Researcher: A tyrosine, where a loop runs into a helix, marks this site on a bacterial Fur family transcriptional regulator.

The target is: MDALSVLRDHDLSPSYPRKRILEYLMDYHNHPTVGQIYQDLVGDIPSLSKTTVYNTLKTFVERHIAEVITIEGKENRYDLYNPETHAHFKCESCGNVFDISVGMSLLSLPDLQGFEVHDHSVHFNGFCPSCLGSA

The starting 63-residue minibinder is: NYDFEFDVPDGYFFNVGRPEQVGDTITADVAIFDENGNVVSTTTVTIPVDYDYKKGRPTLTVN

Co-folded model of the target and the binder:
């Protein structure tokens, strides 16, 4: 599904910054920050500002086009919205972030019975297989 | 910067040039692009700074 179709399906008018930022998320899968997206796109869109990138991503999160990845109080990172529950693993050695599928069973935990859950996030810190295998 | 919402035909997109605020209105040049990224139209829009998009988006036409 292309970026213009996604924007239309989520009732967003197809401005060029929206198109390019969404394409960035679809193409690169690098869990970018606002600053990274800005730096990678500003040569292509000279009038682009970090504020425009931030506001676009905020709109995408509100519309479930993107999701926010919050890891240990660091600058927020972004990914395409995934309706299935998943987690992010941050490698303490190389700094890479990995997507980990955890399934919907986390939302059915018995200890959550009676709670109205509006959102959740799951993250792991440790060493990735590549860094562990370098011995 | 200002977020603009416009209706365009399916598959088209738009880019808004540098906006200029004069009193209670914002004026900007807008280019409309086809699916292949070719410019198919340019226009100048003037919109109130407090435009209420619940009333509907202004429509940009190709021609």
């Amino acid at each position: 599904m292309d970026a213009l179709s996604v924007l239309r399906d989520h009732d967003l008018s197809p401005s060029y910054p929206r198109k390019r930022i969404l394409e960035y998320l679809m193409d690169y899968h690098n869990h970018p920050t606002v600053g990274q997206i800005y730096q990678d796109l500003v040569g292509d869109i000279p009038s682009l500002s970090k504020t425009t990138v931030y506001n676009t991503l905020k709109t995408f999160v509100e519309r479930h086009i993107a999701e926010v990845i919050t890891i240990e109080g660091k600058e927020n990172r972004y990914d395409l919205y995934n309706p299935e529950t998943h987690a992010h693993f941050k490698c303490e050695s190389c700094g890479n972030v990995f997507d980990i599928s955890v399934g919907m069973s986390l939302l059915s935990l018995p200890d959550l019975q009676g709670f109205e859950v509006h959102d959740h996030s799951v993250h792991f810190n440790g060493f990735c297989p590549s860094c562990l295998g370098s011995a | 910067n200002y977020d603009f919402e416009f209706d365009v035909p399916d598959g088209y997109f738009f880019n808004v040039g540098r906006p200029e605020q004069v009193g209670d209105t914002i004026t900007a040049d807008v280019a409309i692009f086809d699916e292949n990224g070719n410019v198919v139209s340019t226009t100048t829009v003037t919109i109130p700074v407090d435009y209420d998009y619940k009333k509907g988006r202004p429509t940009l036409t190709v021609n």

Modeller: All structures and outcomes here are computed rather than measured, so real binding may differ.

Researcher: In the binder's first loop, F4 grazes target S13 and R18, and V8 rests on target P14. What happens to binding with F4Q/V8I?

Modeller: Predicted binding decreases, and no reliable pose emerges. Losing the ring or crowding the proline could be responsible. The starting design stays.

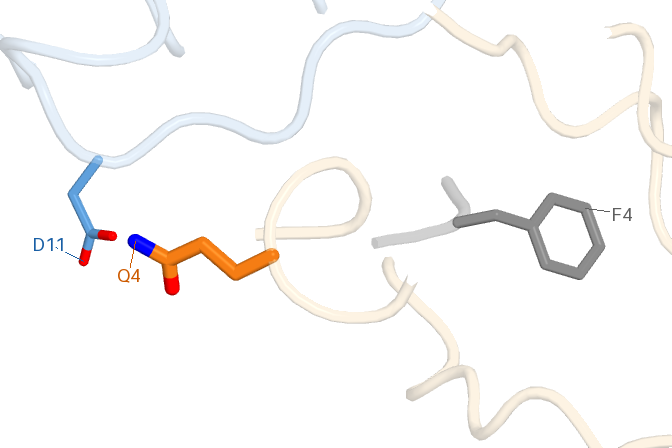
F4Q is overlaid on the earlier pose near target D11, with the old side chain gray, the new one orange and target residues blue. In every panel, a dashed line is a polar contact in that particular model; the text follows the consensus of the predictions, so the two can differ.

Researcher: Binder F14, on the first strand, lies against target S13, P14 and S15 and pairs its backbone with target P14 and Y16. A31, on the third strand, has no consistent contact. Would F14W/A31E tighten or loosen the grip?

Modeller: Tighten it greatly, in the prediction, so both mutations carry forward. W14 keeps the backbone pairing, hydrogen-bonds to target S13 and reaches target R18, while E31 skims target S47. Binder F13 and F33 pick up target S15 and Y16 respectively, and binder N15 shifts from target Y16 to P17. Tryptophan's broader ring and NH donor plausibly help, though neither mutation is tested alone.

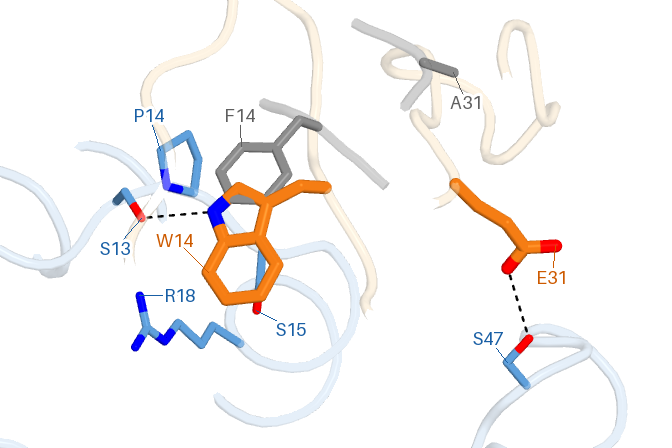
F14W/A31E is shown with target S13, P14, S15, R18 and S47.

Researcher: Beside W14, binder F13 sits against target P14, S15, Y16 and K19. Is F13L/W14Y affinity-enhancing, affinity-reducing or neutral?

Modeller: Strongly affinity-reducing, as modelled, with no dependable pose. Both side chains shrink, so they probably cover less of the target's junction between loop and helix.

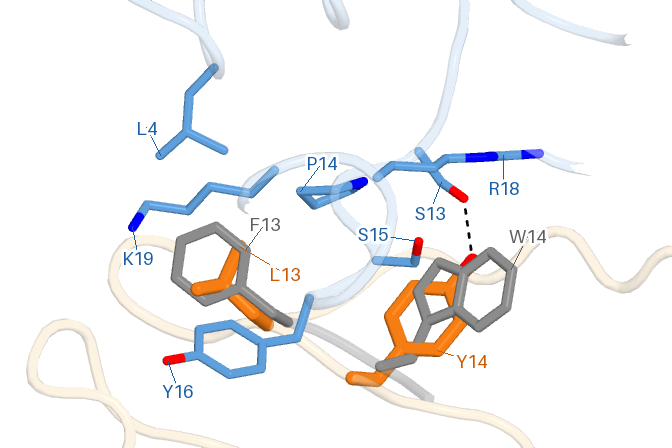
F13L/W14Y is shown with target L4, S13 through Y16, R18 and K19.

Researcher: Binder loop residue R57 forms a salt bridge with target D11, hydrogen-bonds to its backbone and leans on target S13, which W14 also holds. True or false: W14K/R57S strengthens binding.

Modeller: False; predicted binding gets far weaker, and the placement is uncertain. Lysine may be repelled by target R18, and serine cannot form the salt bridge.

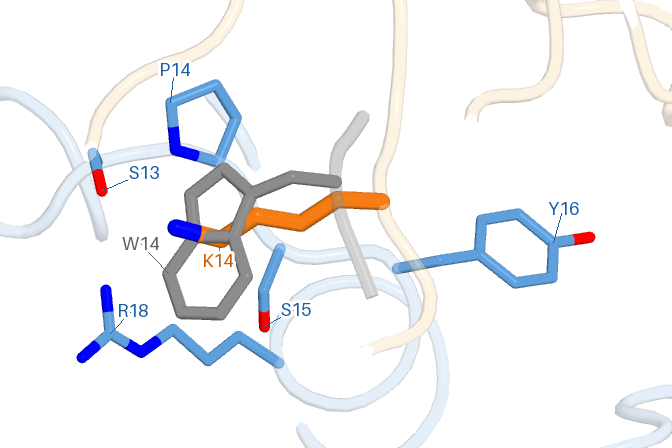
W14K is overlaid on the earlier pose beside target S13 through Y16 and R18.

Researcher: On the binder's third strand, F33 touches target Y16, whose backbone pairs with W14. Does W14E/F33L give better affinity than the best design so far?

Modeller: No, much poorer computed affinity, without a trustworthy pose. Glutamate could complement target R18, but charge seems a poor substitute for a broad ring.

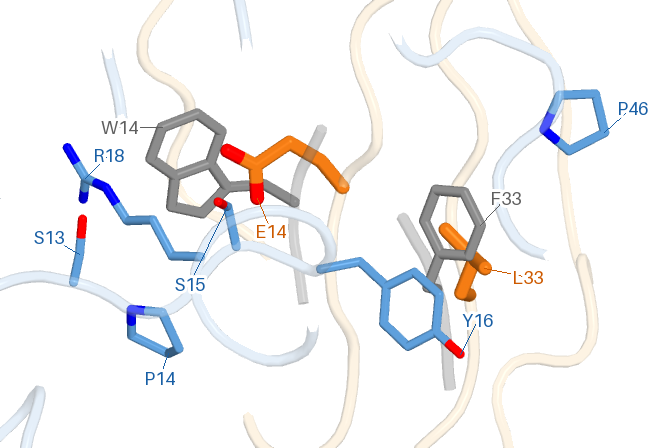
W14E/F33L is shown with target S13 through Y16, R18 and P46.

Researcher: Binder F13 and W14 both cover target P14 and S15. What does F13V/W14T do to binding?

Modeller: Binding is expected to fall sharply, and no clear pose remains. Valine and threonine suit strands, but are probably too short to replace the aromatic packing.

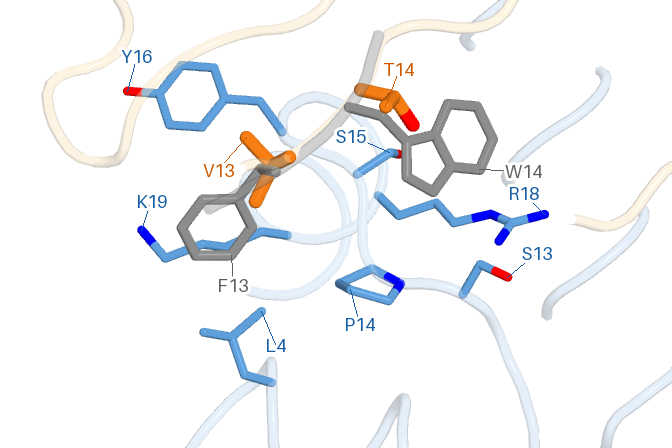
F13V/W14T is shown with target L4, S13 through Y16, R18 and K19.

Researcher: The binder's terminal N1 brushes target N55, while F13 reaches from target P14 to K19. Would N1T/F13W tighten or loosen the grip?

Modeller: Loosen it considerably, by prediction, leaving the complex poorly defined. Tryptophan may be too bulky at position 13, although N1T could share the blame.

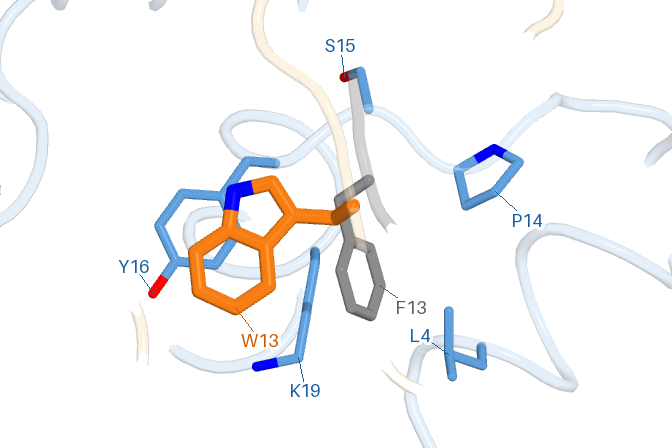
F13W is overlaid on the earlier pose among target L4, P14, S15, Y16 and K19.

Researcher: Binder loop residue E35 just reaches target K19, and R57 holds target D11. How would you classify the effect of E35D/R57K on affinity?

Modeller: Heavily affinity-reducing in the prediction, with no settled pose, although both charges are preserved. Lysine may fail to engage the side chain and backbone of target D11 together, as arginine's forked tip does. The shorter aspartate may also matter.

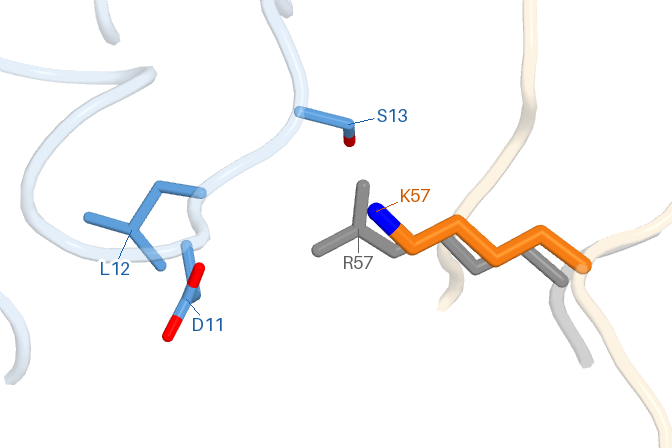
R57K is shown with target D11, L12 and S13.

Researcher: Binder Y12, just before the first strand, lightly touches target P14, where W14 also rests. Does Y12E/W14Y improve recognition?

Modeller: No, modelled recognition worsens greatly, and the binder cannot be placed reliably. Tyrosine's hydroxyl may fit poorly where the indole sits, but both mutants containing it carry another mutation.

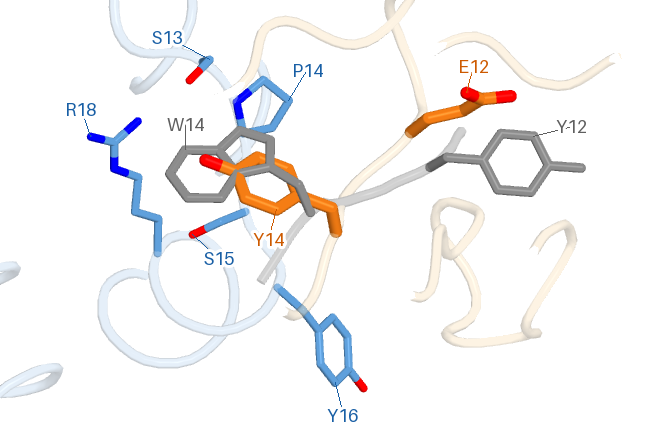
Y12E/W14Y is shown with target S13 through Y16 and R18.

Researcher: Return to binder E35, near target K19, and R57, bonded to target D11. True or false: E35S/R57H strengthens binding.

Modeller: False; computed binding gets weaker. S35 still grazes target K19, but H57 loses target D11 and only skims S13, which probably explains the drop. The contacts don't explain why the charge-preserving pair fares worse.

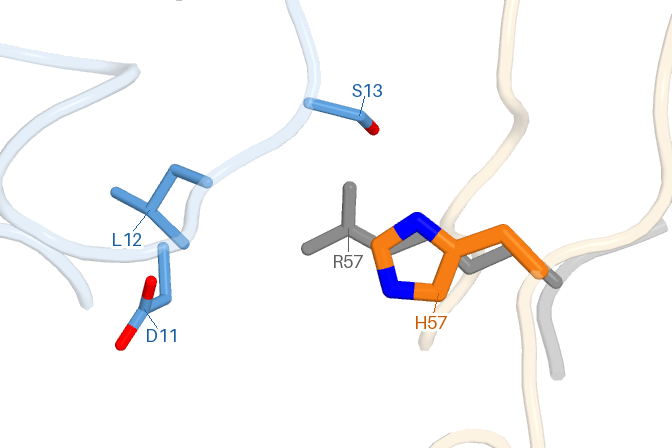
R57H is shown with target D11, L12 and S13.

Researcher: The binder's own R18, in a loop, makes no lasting contact, whereas F13 lies on target P14, S15, Y16 and K19. Does F13L/R18G beat the best design so far on affinity?

Modeller: No, predicted affinity is far poorer, with no credible pose. Leucine again seems unable to replace the flat ring, though glycine might also loosen the binder's fold.

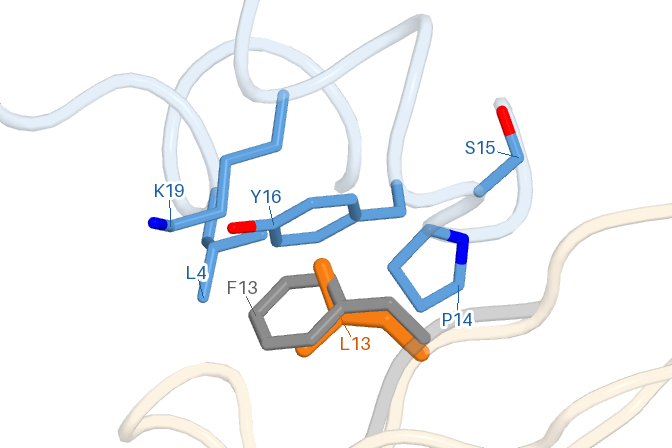
F13L is shown with target L4, P14, S15, Y16 and K19.

Researcher: Binder W14 hydrogen-bonds to target S13 and covers P14, S15 and R18, while binder E31 brushes target S47. What happens with W14N/E31V?

Modeller: Expected binding decreases steeply, and the pose is unresolved. Asparagine can donate a hydrogen bond, but likely offers too little packing surface. Valine's share is unclear.

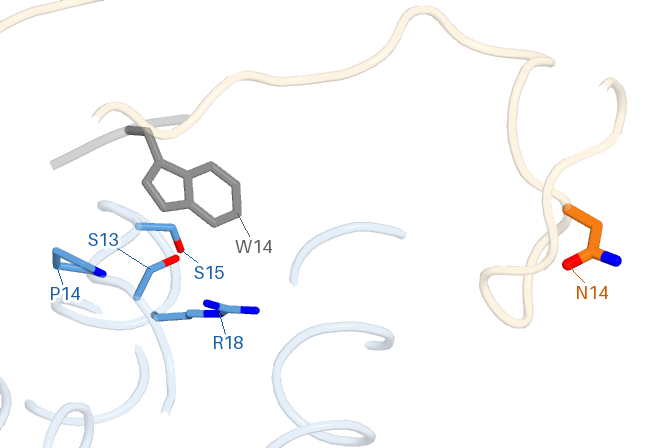
W14N is overlaid on the earlier pose beside target S13, P14, S15 and R18.

Researcher: Binder N1 hardly reaches target N55, and binder F33 rests against target Y16. Would N1Q/F33L tighten or loosen the grip?

Modeller: Tighten it, as modelled, making this the best design so far. Q1 hydrogen-bonds to target N55 and nestles against it, while L33 keeps the contact with target Y16. Glutamine's extra reach may supply the gain. Leucine's tolerance here also suggests that W14E drives the earlier W14E/F33L loss.

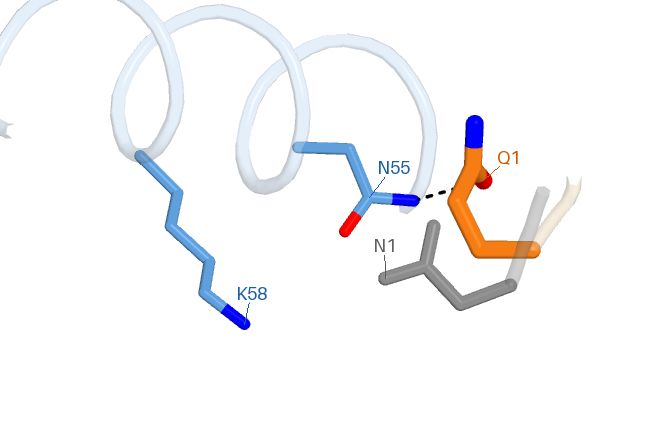
N1Q is shown with target N55 and K58.

Researcher: Binder F13 now contacts target L4, P14, S15, Y16 and K19, and binder Y12 still skims target P14. Does Y12W/F13K improve recognition?

Modeller: No, predicted recognition is much worse, with no convincing pose. Lysine would bring positive charge into a partly nonpolar patch beside target K19, and the bulkier W12 may add strain.

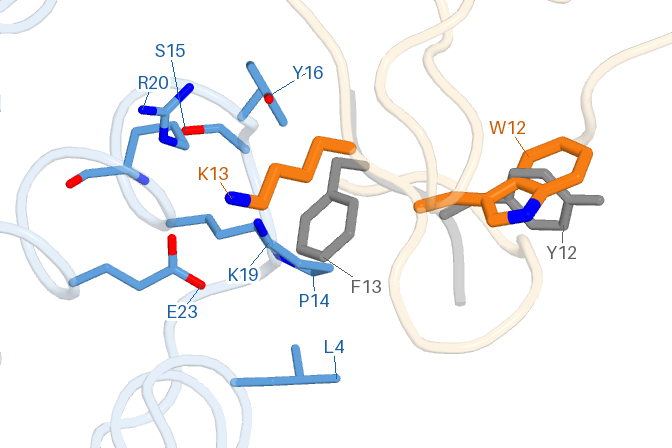
Y12W/F13K is overlaid on the earlier pose near target L4, P14, S15, Y16 and K19.

Researcher: Binder loop residue F6 hydrogen-bonds through its backbone to target S13, also a partner of W14. True or false: F6H/W14N strengthens binding.

Modeller: False; modelled binding is far weaker, and the arrangement is uncertain. Histidine could keep a backbone bond, so losing tryptophan is the likelier cause, though F6 may also support the fold.

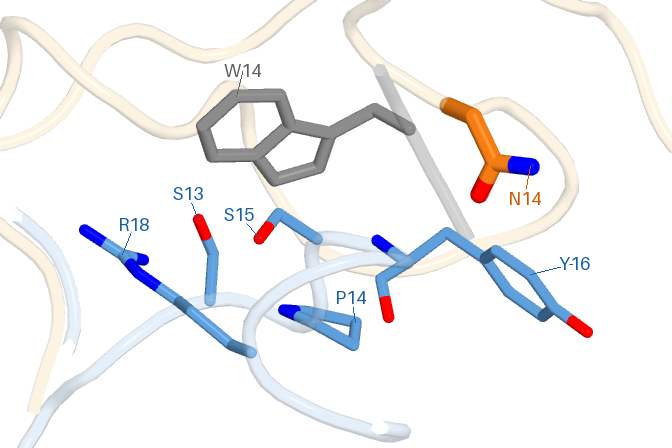
W14N is overlaid on the earlier pose beside target S13 through Y16 and R18.

Researcher: Binder G17, on the first strand, has no stable contact, and L33 lies against target Y16. Does G17V/L33F give better affinity than the best design so far?

Modeller: Yes, better predicted affinity, and both mutations are kept. V17 meets target S47, and the restored F33 spans target Y16 and I45. Binder E31 now hydrogen-bonds to target S47, and the backbone of binder F4 to target R18. Valine may steady the strand while the ring extends the packing, but their contributions aren't separated.

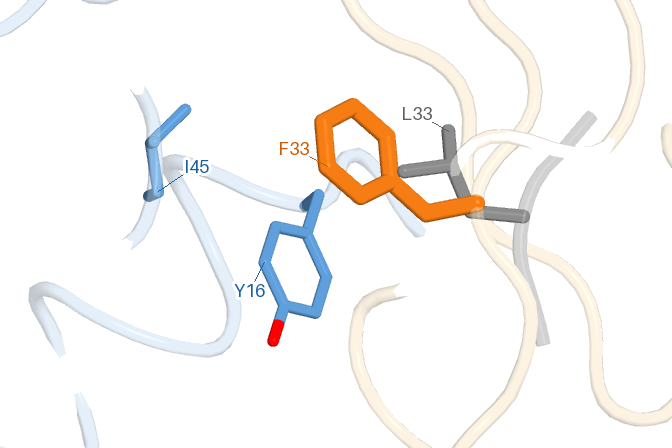
L33F is shown with target Y16 and I45.

Researcher: Which design ranks best overall?

Modeller: The one carrying N1Q/F14W/G17V/A31E. It is predicted to bind far better than the start, with a confidently modelled interface.

Its sequence is: QYDFEFDVPDGYFWNVVRPEQVGDTITADVEIFDENGNVVSTTTVTIPVDYDYKKGRPTLTVN

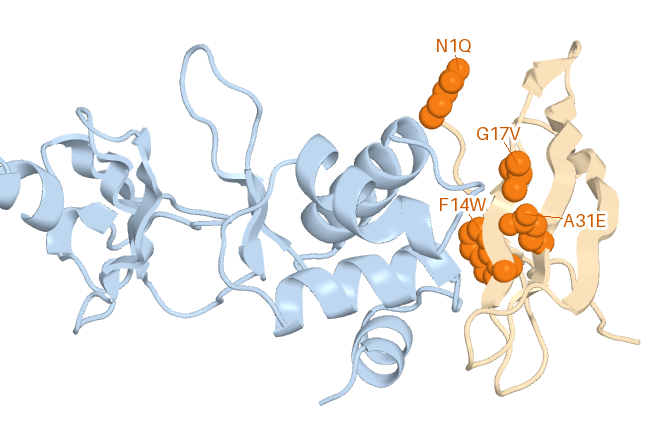
The final complex shows the target in pale blue, the binder in pale orange and side chains differing from the start as orange spheres.

Researcher: What does this target want from a binder?

Modeller: The predictions favor a strand that pairs with the backbone of target P14 and Y16, carrying phenylalanine at binder position 13 and tryptophan at 14. Around that core, they favor arginine at 57 for target D11. Binder E5, never varied, bonds to target S13 and R18.

At the edges, they favor glutamine at 1 near target N55, valine at 17 and glutamate at 31 beside target S47, and a hydrophobic residue at 33 against target Y16. These preferences are inferred from paired mutations. The predictions argue against shrinking or charging either central aromatic, enlarging F13, or replacing R57, even with lysine.